Substitutions in a nanobody against a molybdopterin dinucleotide-binding domain protein

The target was a molybdopterin dinucleotide-binding domain-containing protein from Streptomycetaceae, possibly just one domain of the full protein. The site of interest ran along a pair of strands and into a short helix and its neighboring loops, mixing charged side chains with hydrophobic ones.

Target sequence: MPAGYKHFFKLDSAKKVSGNTVVRVTPQTCKVNTENDEDVVYTPSGAARSLGFASGASVKVLRDTTTVKVAPKWLVNHELTNTPYFHYRVNGQNQITAMQEIYHP

Starting nanobody, 117 residues: EVQLVESGGGLVQTGGSLRLSCTASGSISIFNEIGWYRQVPGTQYELVAGIDKRGSIFYEDSVKGRFTISRDNAKNTLYLQMNSLKPEDTGMYYCAGWNKATGKASWGQGTQVTVSS

Folding the sequences together gives this model.
Amino acid sequence: MPAGYKHFFKLDSAKKVSGNTVVRVTPQTCKVNTENDEDVVYTPSGAARSLGFASGASVKVLRDTTTVKVAPKWLVNHELTNTPYFHYRVNGQNQITAMQEIYHP
Amino acid sequence: EVQLVESGGGLVQTGGSLRLSCTASGSISIFNEIGWYRQVPGTQYELVAGIDKRGSIFYEDSVKGRFTISRDNAKNTLYLQMNSLKPEDTGMYYCAGWNKATGKASWGQGTQVTVSS
Repeated sequence: MPAGYKHFFKLDSAKKVSGNTVVRVTPQTCKVNTENDEDVVYTPSGAARSLGFASGASVKVLRDTTTVKVAPKWLVNHELTNTPYFHYRVNGQNQITAMQEIYHP
Repeated sequence: EVQLVESGGGLVQTGGSLRLSCTASGSISIFNEIGWYRQVPGTQYELVAGIDKRGSIFYEDSVKGRFTISRDNAKNTLYLQMNSLKPEDTGMYYCAGWNKATGKASWGQGTQVTVSS
């Protein structure tokens, strides 16, 4: 369960730039609304931006209810069918070190 | 529901080869993507190689050039030819397919690959 105190983004696209994977993302604020019948609500919290990946970055996506690890480059040819939200971490050079897809009904 | 059964794992020395097979109980063409995952004990499933509905193929960098994924839709079978095996390739290998329209995944029971020094 994501808390409103972690970093979140929506994955907009991925592409290969000079042999490296670069993603386009839109930062999100996440809140859990237990009083209004359940759902986690994501709201854009900043402008879309491009991020690269740190060496050894961990990318985890959902297949059904199973979390699977993929290489960052896998995102380039992966078609986005729903609005895929991730919690993520970056290093001091603003490169992704970890991103994990959030279950969203 | 399509069931998947893996076979072809075993014990092999470094530099050896194995061919994994994944036989489906129904058409594998229902999957938007189907592929091979491996699990190192105590870790998450990692995608090793996959084929999507368009026939586009993905390989993890550490296996590219050594492993070849293929499928035979008429036999409802997915293959993984594993050459030049390394101890780092040791793990339980699973065949899995993803149906985007239903959101459901089908997973096999796994086949063990052990590569000795």

Every structure and outcome here was computed, and none was measured. Residues are numbered sequentially along each chain, without an antibody numbering scheme.

In the starting model, the nanobody relied heavily on its framework. Its Tyr45 and Leu47 formed backbone hydrogen bonds with target Lys69, while Tyr37 and Trp107 lay against target Val68. Binder Glu33 and Asp61 made salt bridges to target Arg63 and Lys73, respectively. A script chose the substitutions, and each mutant was compared with the parent sequence, meaning the best design up to that point.

The first mutant combined R54K and Y59H in CDR2. Binder Arg54 had no lasting contact, while the backbone of Tyr59 hydrogen-bonded to target Lys73. Computed binding was essentially unchanged, and the parent sequence stayed. Lys54 found no partner and His59 only grazed Lys73, suggesting that the original hydrogen bond contributed modestly.

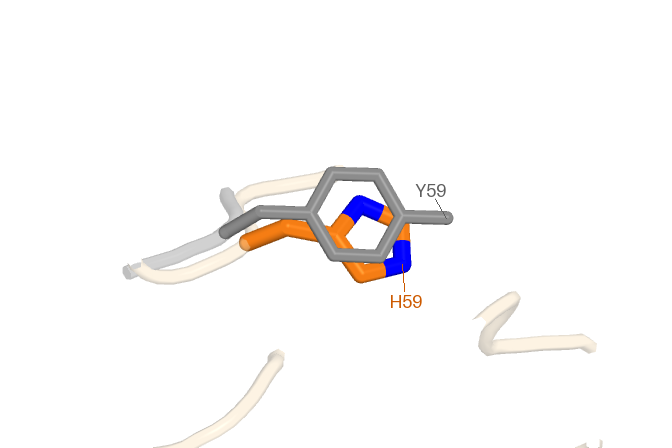
Y59H, with the old side chain gray and the new one orange; target residues, blue in these close-ups, are too distant to be drawn here. In every panel, a dashed line is a polar contact in that particular model; a bond that most other predictions lack is treated as absent in the text.

Next came A105H in CDR3, where the alanine rested against target Arg63 and hydrogen-bonded through its backbone to Asp64. This mutant was predicted to bind far more weakly and was dropped. No reliable bound structure emerged. A histidine ring may be too bulky for a position so close to the target's surface.

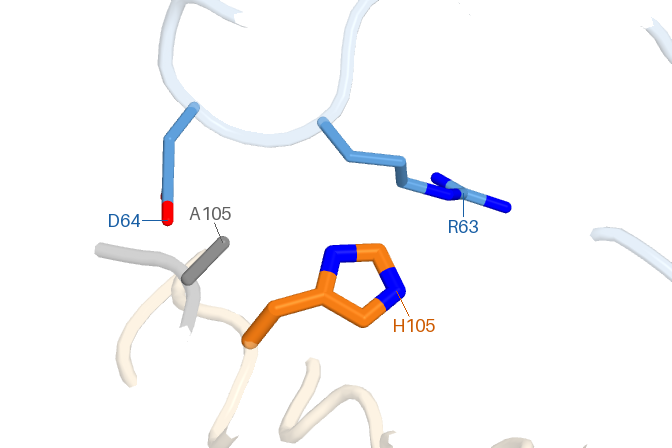
A105H beside target Arg63 and Asp64.

F58Y and G103N were tried together. Phe58 in CDR2 lay against target Lys73 and Trp74, and Gly103 in CDR3 just brushed Asp64. The modelled interaction stayed about the same, so neither was kept. Tyr58 preserved the ring's packing and added a hydrogen bond to the backbone of target Ala71, while Asn103 remained marginal. The extra bond brought no evident net gain in this pairing.

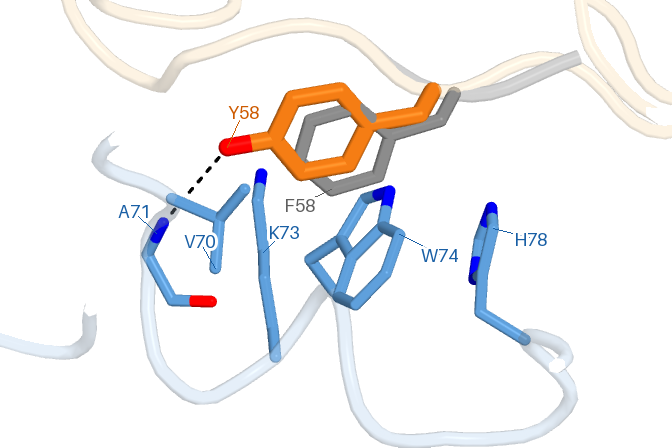
F58Y among target Val70, Ala71, Lys73, Trp74 and His78.

R54S replaced the unengaged CDR2 arginine with a small, neutral residue. Predicted binding held level, and the parent sequence was retained. Ser54 made no steady contact either, although elsewhere binder Lys64 now sat near the like-charged target Lys73. With lysine and serine both tolerated, position 54 seemed to matter little.

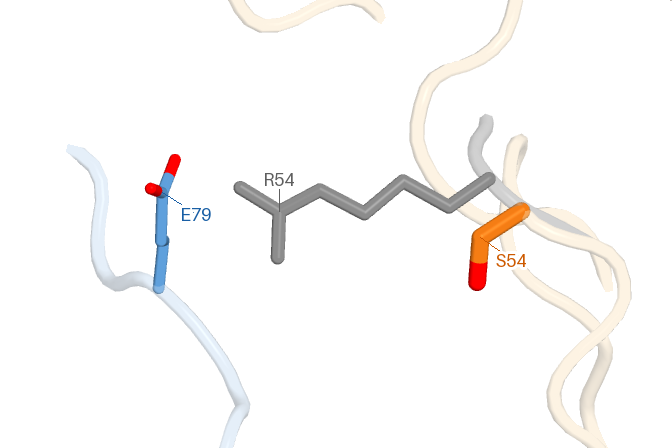
R54S with target Glu79.

I30T changed a CDR1 isoleucine that had no consistent contact with the target. Computed binding showed no real change, and the substitution was set aside. Thr30 also stayed clear of the target, which probably explains why the added polarity made no difference.

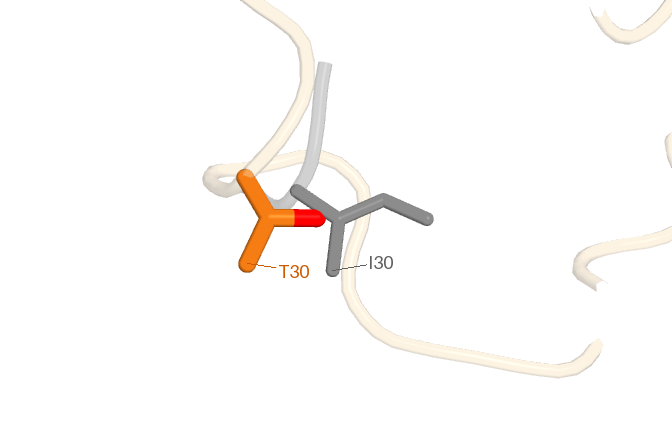
I30T, with no target residue near enough to draw.

W98R altered the CDR3 tryptophan that lay against target Arg63. The modelled interaction got much weaker, and the mutant was discarded. It could not be placed on the target with confidence. A broad aromatic ring is a good surface for an arginine to rest on, and the substitution probably traded that surface for repulsion between positive charges.

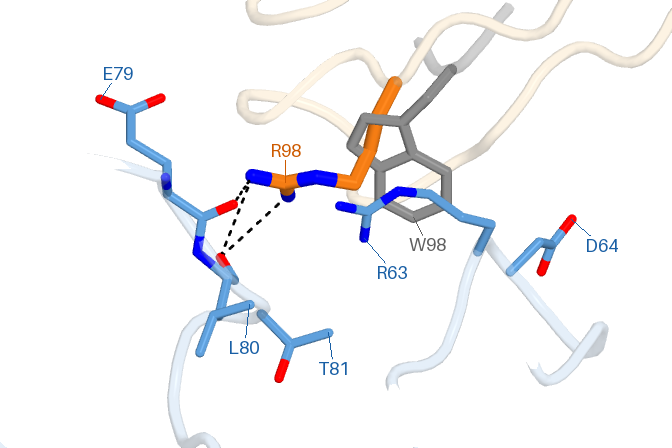
W98R with target Arg63, Asp64, Glu79, Leu80 and Thr81.

N32T returned to CDR1, where Asn32 had no stable partner. The mutant was predicted to bind more tightly and became the parent sequence. Thr32 packed against target Glu79, and binder Lys100 in CDR3 gained a hydrogen bond to the backbone of target Leu80. The compact, branched threonine may have helped both binder loops settle against this target loop.

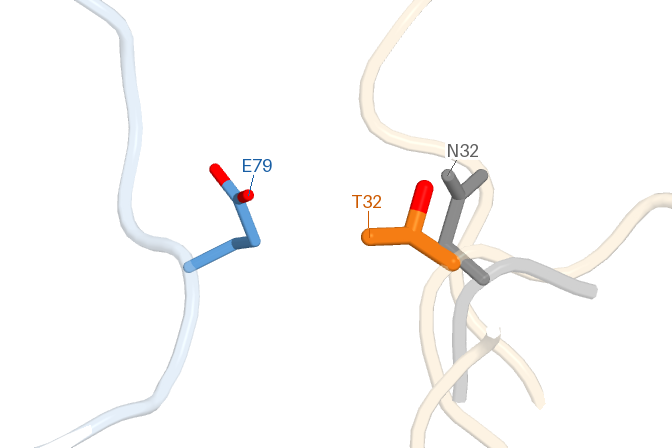
N32T next to target Glu79.

E33D was then paired with A105H. Glu33 in CDR1 held the salt bridge to target Arg63, and Ala105 made its backbone hydrogen bond to Asp64. Computed binding went down sharply, and the pair was rejected. There was no dependable model of the complex. Since A105H had done as much alone, the result said little about aspartate at position 33.

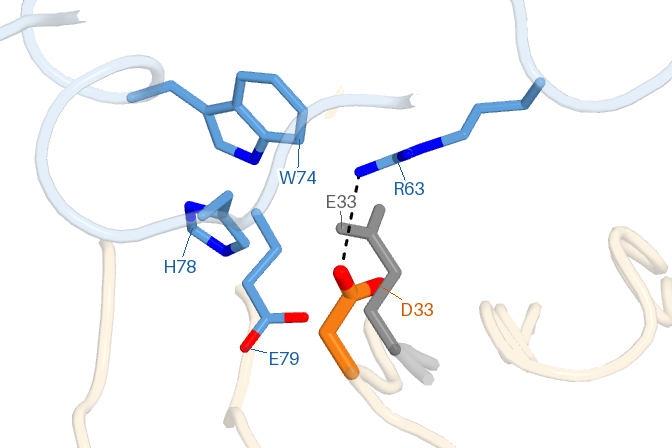
E33D with target Arg63, Trp74, His78 and Glu79.

A105H was also tested by itself on the parent sequence carrying Thr32, again replacing the alanine bonded to target Asp64. The mutant was predicted to bind much more weakly and was not kept. Once more it lacked a credible binding position, so the new contacts on the Glu79 loop evidently could not make up for the histidine.

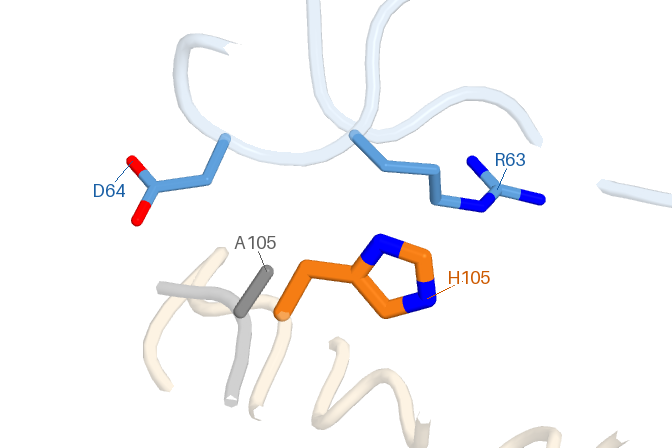
A105H near target Arg63 and Asp64.

D52T and F58Y came together in CDR2. Asp52 only skimmed target Asn77, while Phe58 now touched Lys73, Trp74 and His78. The modelled interaction got stronger, and both substitutions entered the parent sequence. Thr52 packed against target His78, and Tyr58 lay on Ala71, Lys73 and Trp74, hydrogen-bonding to the Ala71 backbone. Elsewhere, binder Trp98 reached target Thr81, and Lys100 lost its bond to Leu80. The earlier neutral result with F58Y hinted that replacing a poorly paired charge at position 52 mattered, but neither substitution was tested alone.

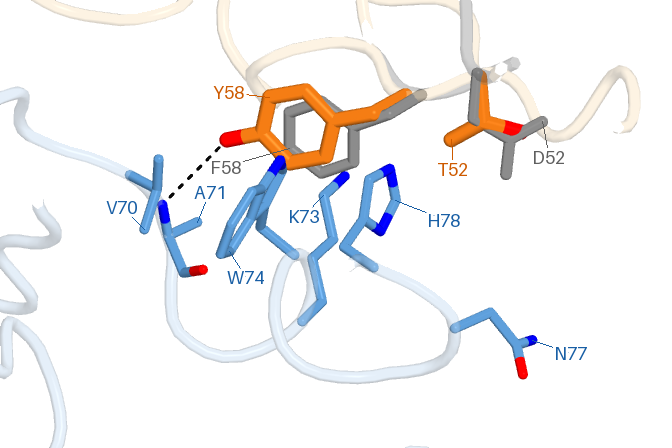
F58Y and D52T with target Val70, Ala71, Lys73, Trp74, Asn77 and His78.

T32P put proline in place of the threonine touching target Glu79. Computed binding went down, and Thr32 stayed. Pro32 made no steady contact, although binder Glu33 gained packing and a hydrogen bond with target His78, and Tyr37 reached Arg63. Those additions apparently did not offset the lost Glu79 contact or the constraint proline places on a loop.

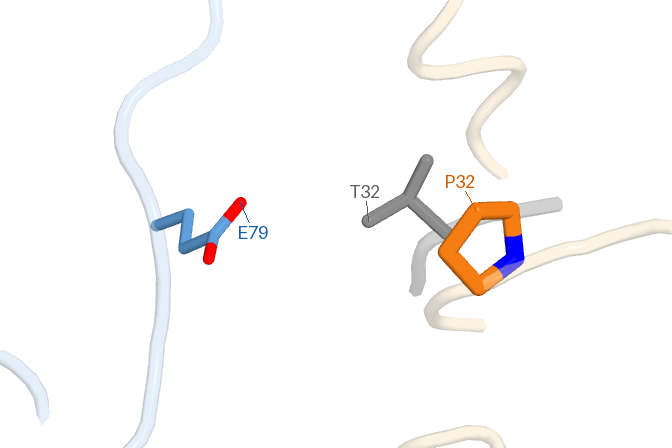
T32P alongside target Glu79.

E33D was next made alone, shortening the glutamate that bridged to target Arg63 and leaned on Trp74. This mutant was predicted to bind more tightly, and it took over as the parent sequence. Asp33 kept the salt bridge and packed on target His78 instead, while binder Lys100 regained its bond to the Leu80 backbone. Binder Gln44 lost a hydrogen bond to the Thr67 backbone, and Trp98 left Thr81. The shorter acid may have allowed a closer fit to the His78 loop while still satisfying Arg63.

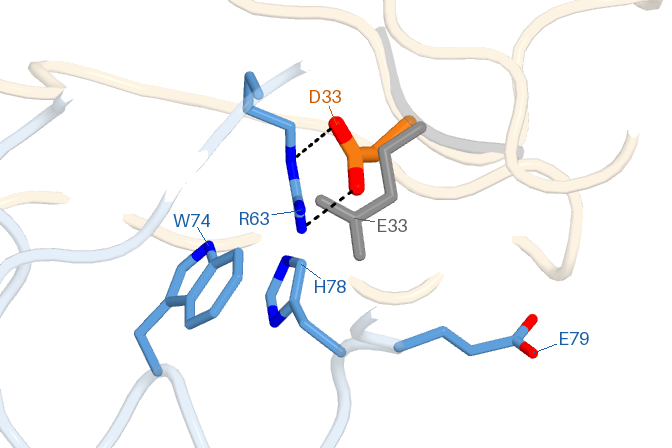
E33D amid target Arg63, Trp74, His78 and Glu79.

D33T then exchanged that aspartate, with its Arg63 salt bridge and His78 contact, for a neutral residue of similar size. The modelled interaction became far weaker, so Asp33 was retained. No convincing complex was obtained. Since both glutamate and aspartate had supported the interface, the negative charge was probably what threonine lacked.

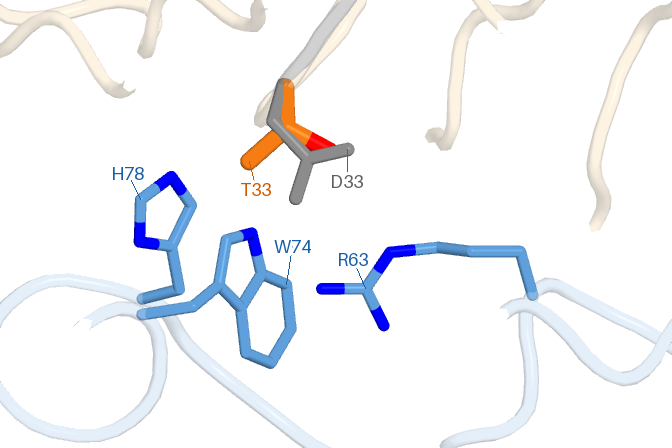
D33T laid onto the parent sequence's pose, with target Arg63, Trp74 and His78.

T52V swapped the hydroxyl for a methyl group on the threonine resting against target His78. Predicted binding was about equal, and the parent sequence kept Thr52. Val52 made the same contact, which suggested that a small, branched shape mattered more here than hydrogen bonding.

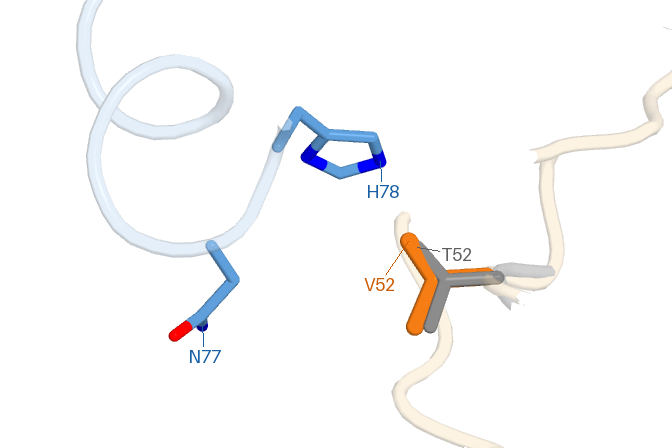
T52V by target Asn77 and His78.

Y59W and W98Y exchanged aromatic residues in CDR2 and CDR3. The Tyr59 backbone bonded to target Lys73, and Trp98 by now spanned Arg63, Glu79 and Leu80. Computed binding fell, and neither substitution was carried forward. Trp59 kept the backbone bond, but Tyr98 touched only Arg63. The smaller ring's shorter reach was the likelier cause, though the pairing left room for an effect at position 59.

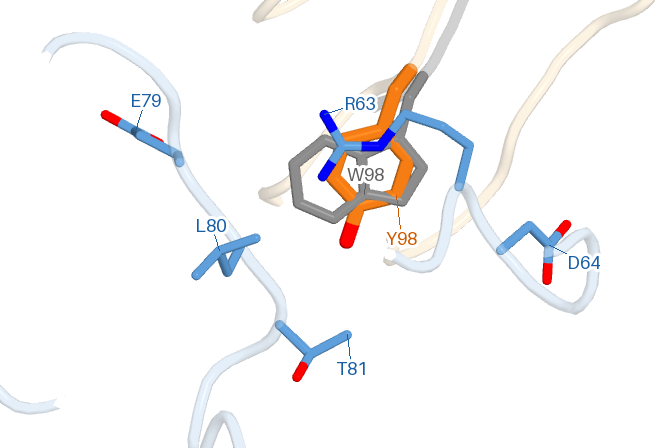
W98Y with target Arg63, Asp64, Glu79, Leu80 and Thr81.

K100G and A105T both fell in CDR3. Lys100 packed and formed a salt bridge with target Glu79, besides bonding to the Leu80 backbone, while Ala105 touched and hydrogen-bonded to Asp64. The mutant was predicted to bind far more weakly and was rejected. Gly100 had no steady contacts, whereas Thr105 lay against target Arg63 and hydrogen-bonded to the Asp64 backbone. Losing the lysine's interactions was a plausible explanation, but crowding by threonine could not be excluded.

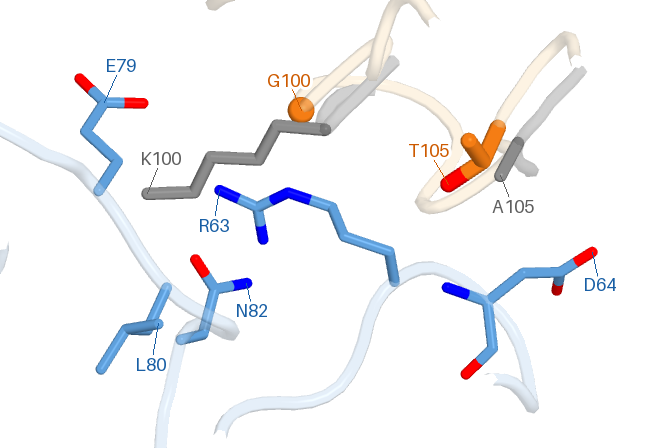
A105T and K100G with target Arg63, Asp64, Glu79, Leu80 and Asn82.

The best design overall carried N32T, E33D, D52T and F58Y. It was predicted to bind far more tightly than the starting nanobody, and its interface was modelled with confidence.

Final sequence: EVQLVESGGGLVQTGGSLRLSCTASGSISIFTDIGWYRQVPGTQYELVAGITKRGSIYYEDSVKGRFTISRDNAKNTLYLQMNSLKPEDTGMYYCAGWNKATGKASWGQGTQVTVSS

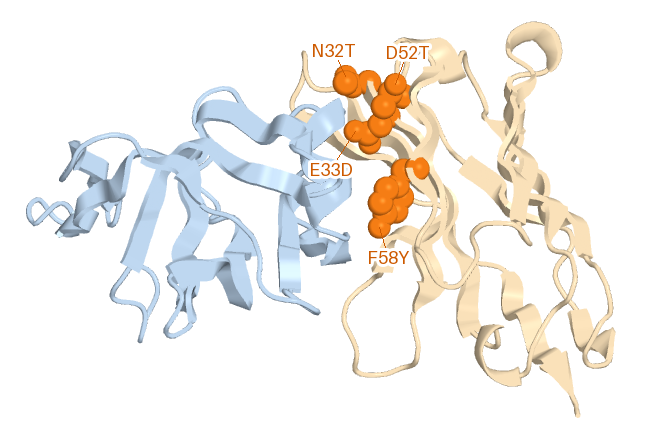
The final complex, with the target pale blue, the nanobody pale orange and the side chains that differ from the start as orange spheres.

The predictions favored a binder that surrounded target Arg63 with an acid at position 33, preferably aspartate, and a broad aromatic ring at 98, where tryptophan also reached Glu79 and Leu80. Along the target's His78 to Leu80 loop, they favored threonine at 32, a small branched residue such as threonine or valine at 52, and probably lysine at 100 to pair with Glu79. An aromatic residue at 58 suited the helix at Lys73 and Trp74, and alanine at 105 suited the close approach to Asp64.

Beneath these contacts, the framework's backbone pairing with target Lys69, its aromatic packing on Thr66 and Val68, and the Asp61 salt bridge to Lys73 persisted, though they were never varied. Binder positions 30 and 54 offered little. The changes to avoid, according to the predictions, were removing the charge at 33, placing arginine at 98, putting a bulky histidine at 105 and introducing proline at 32.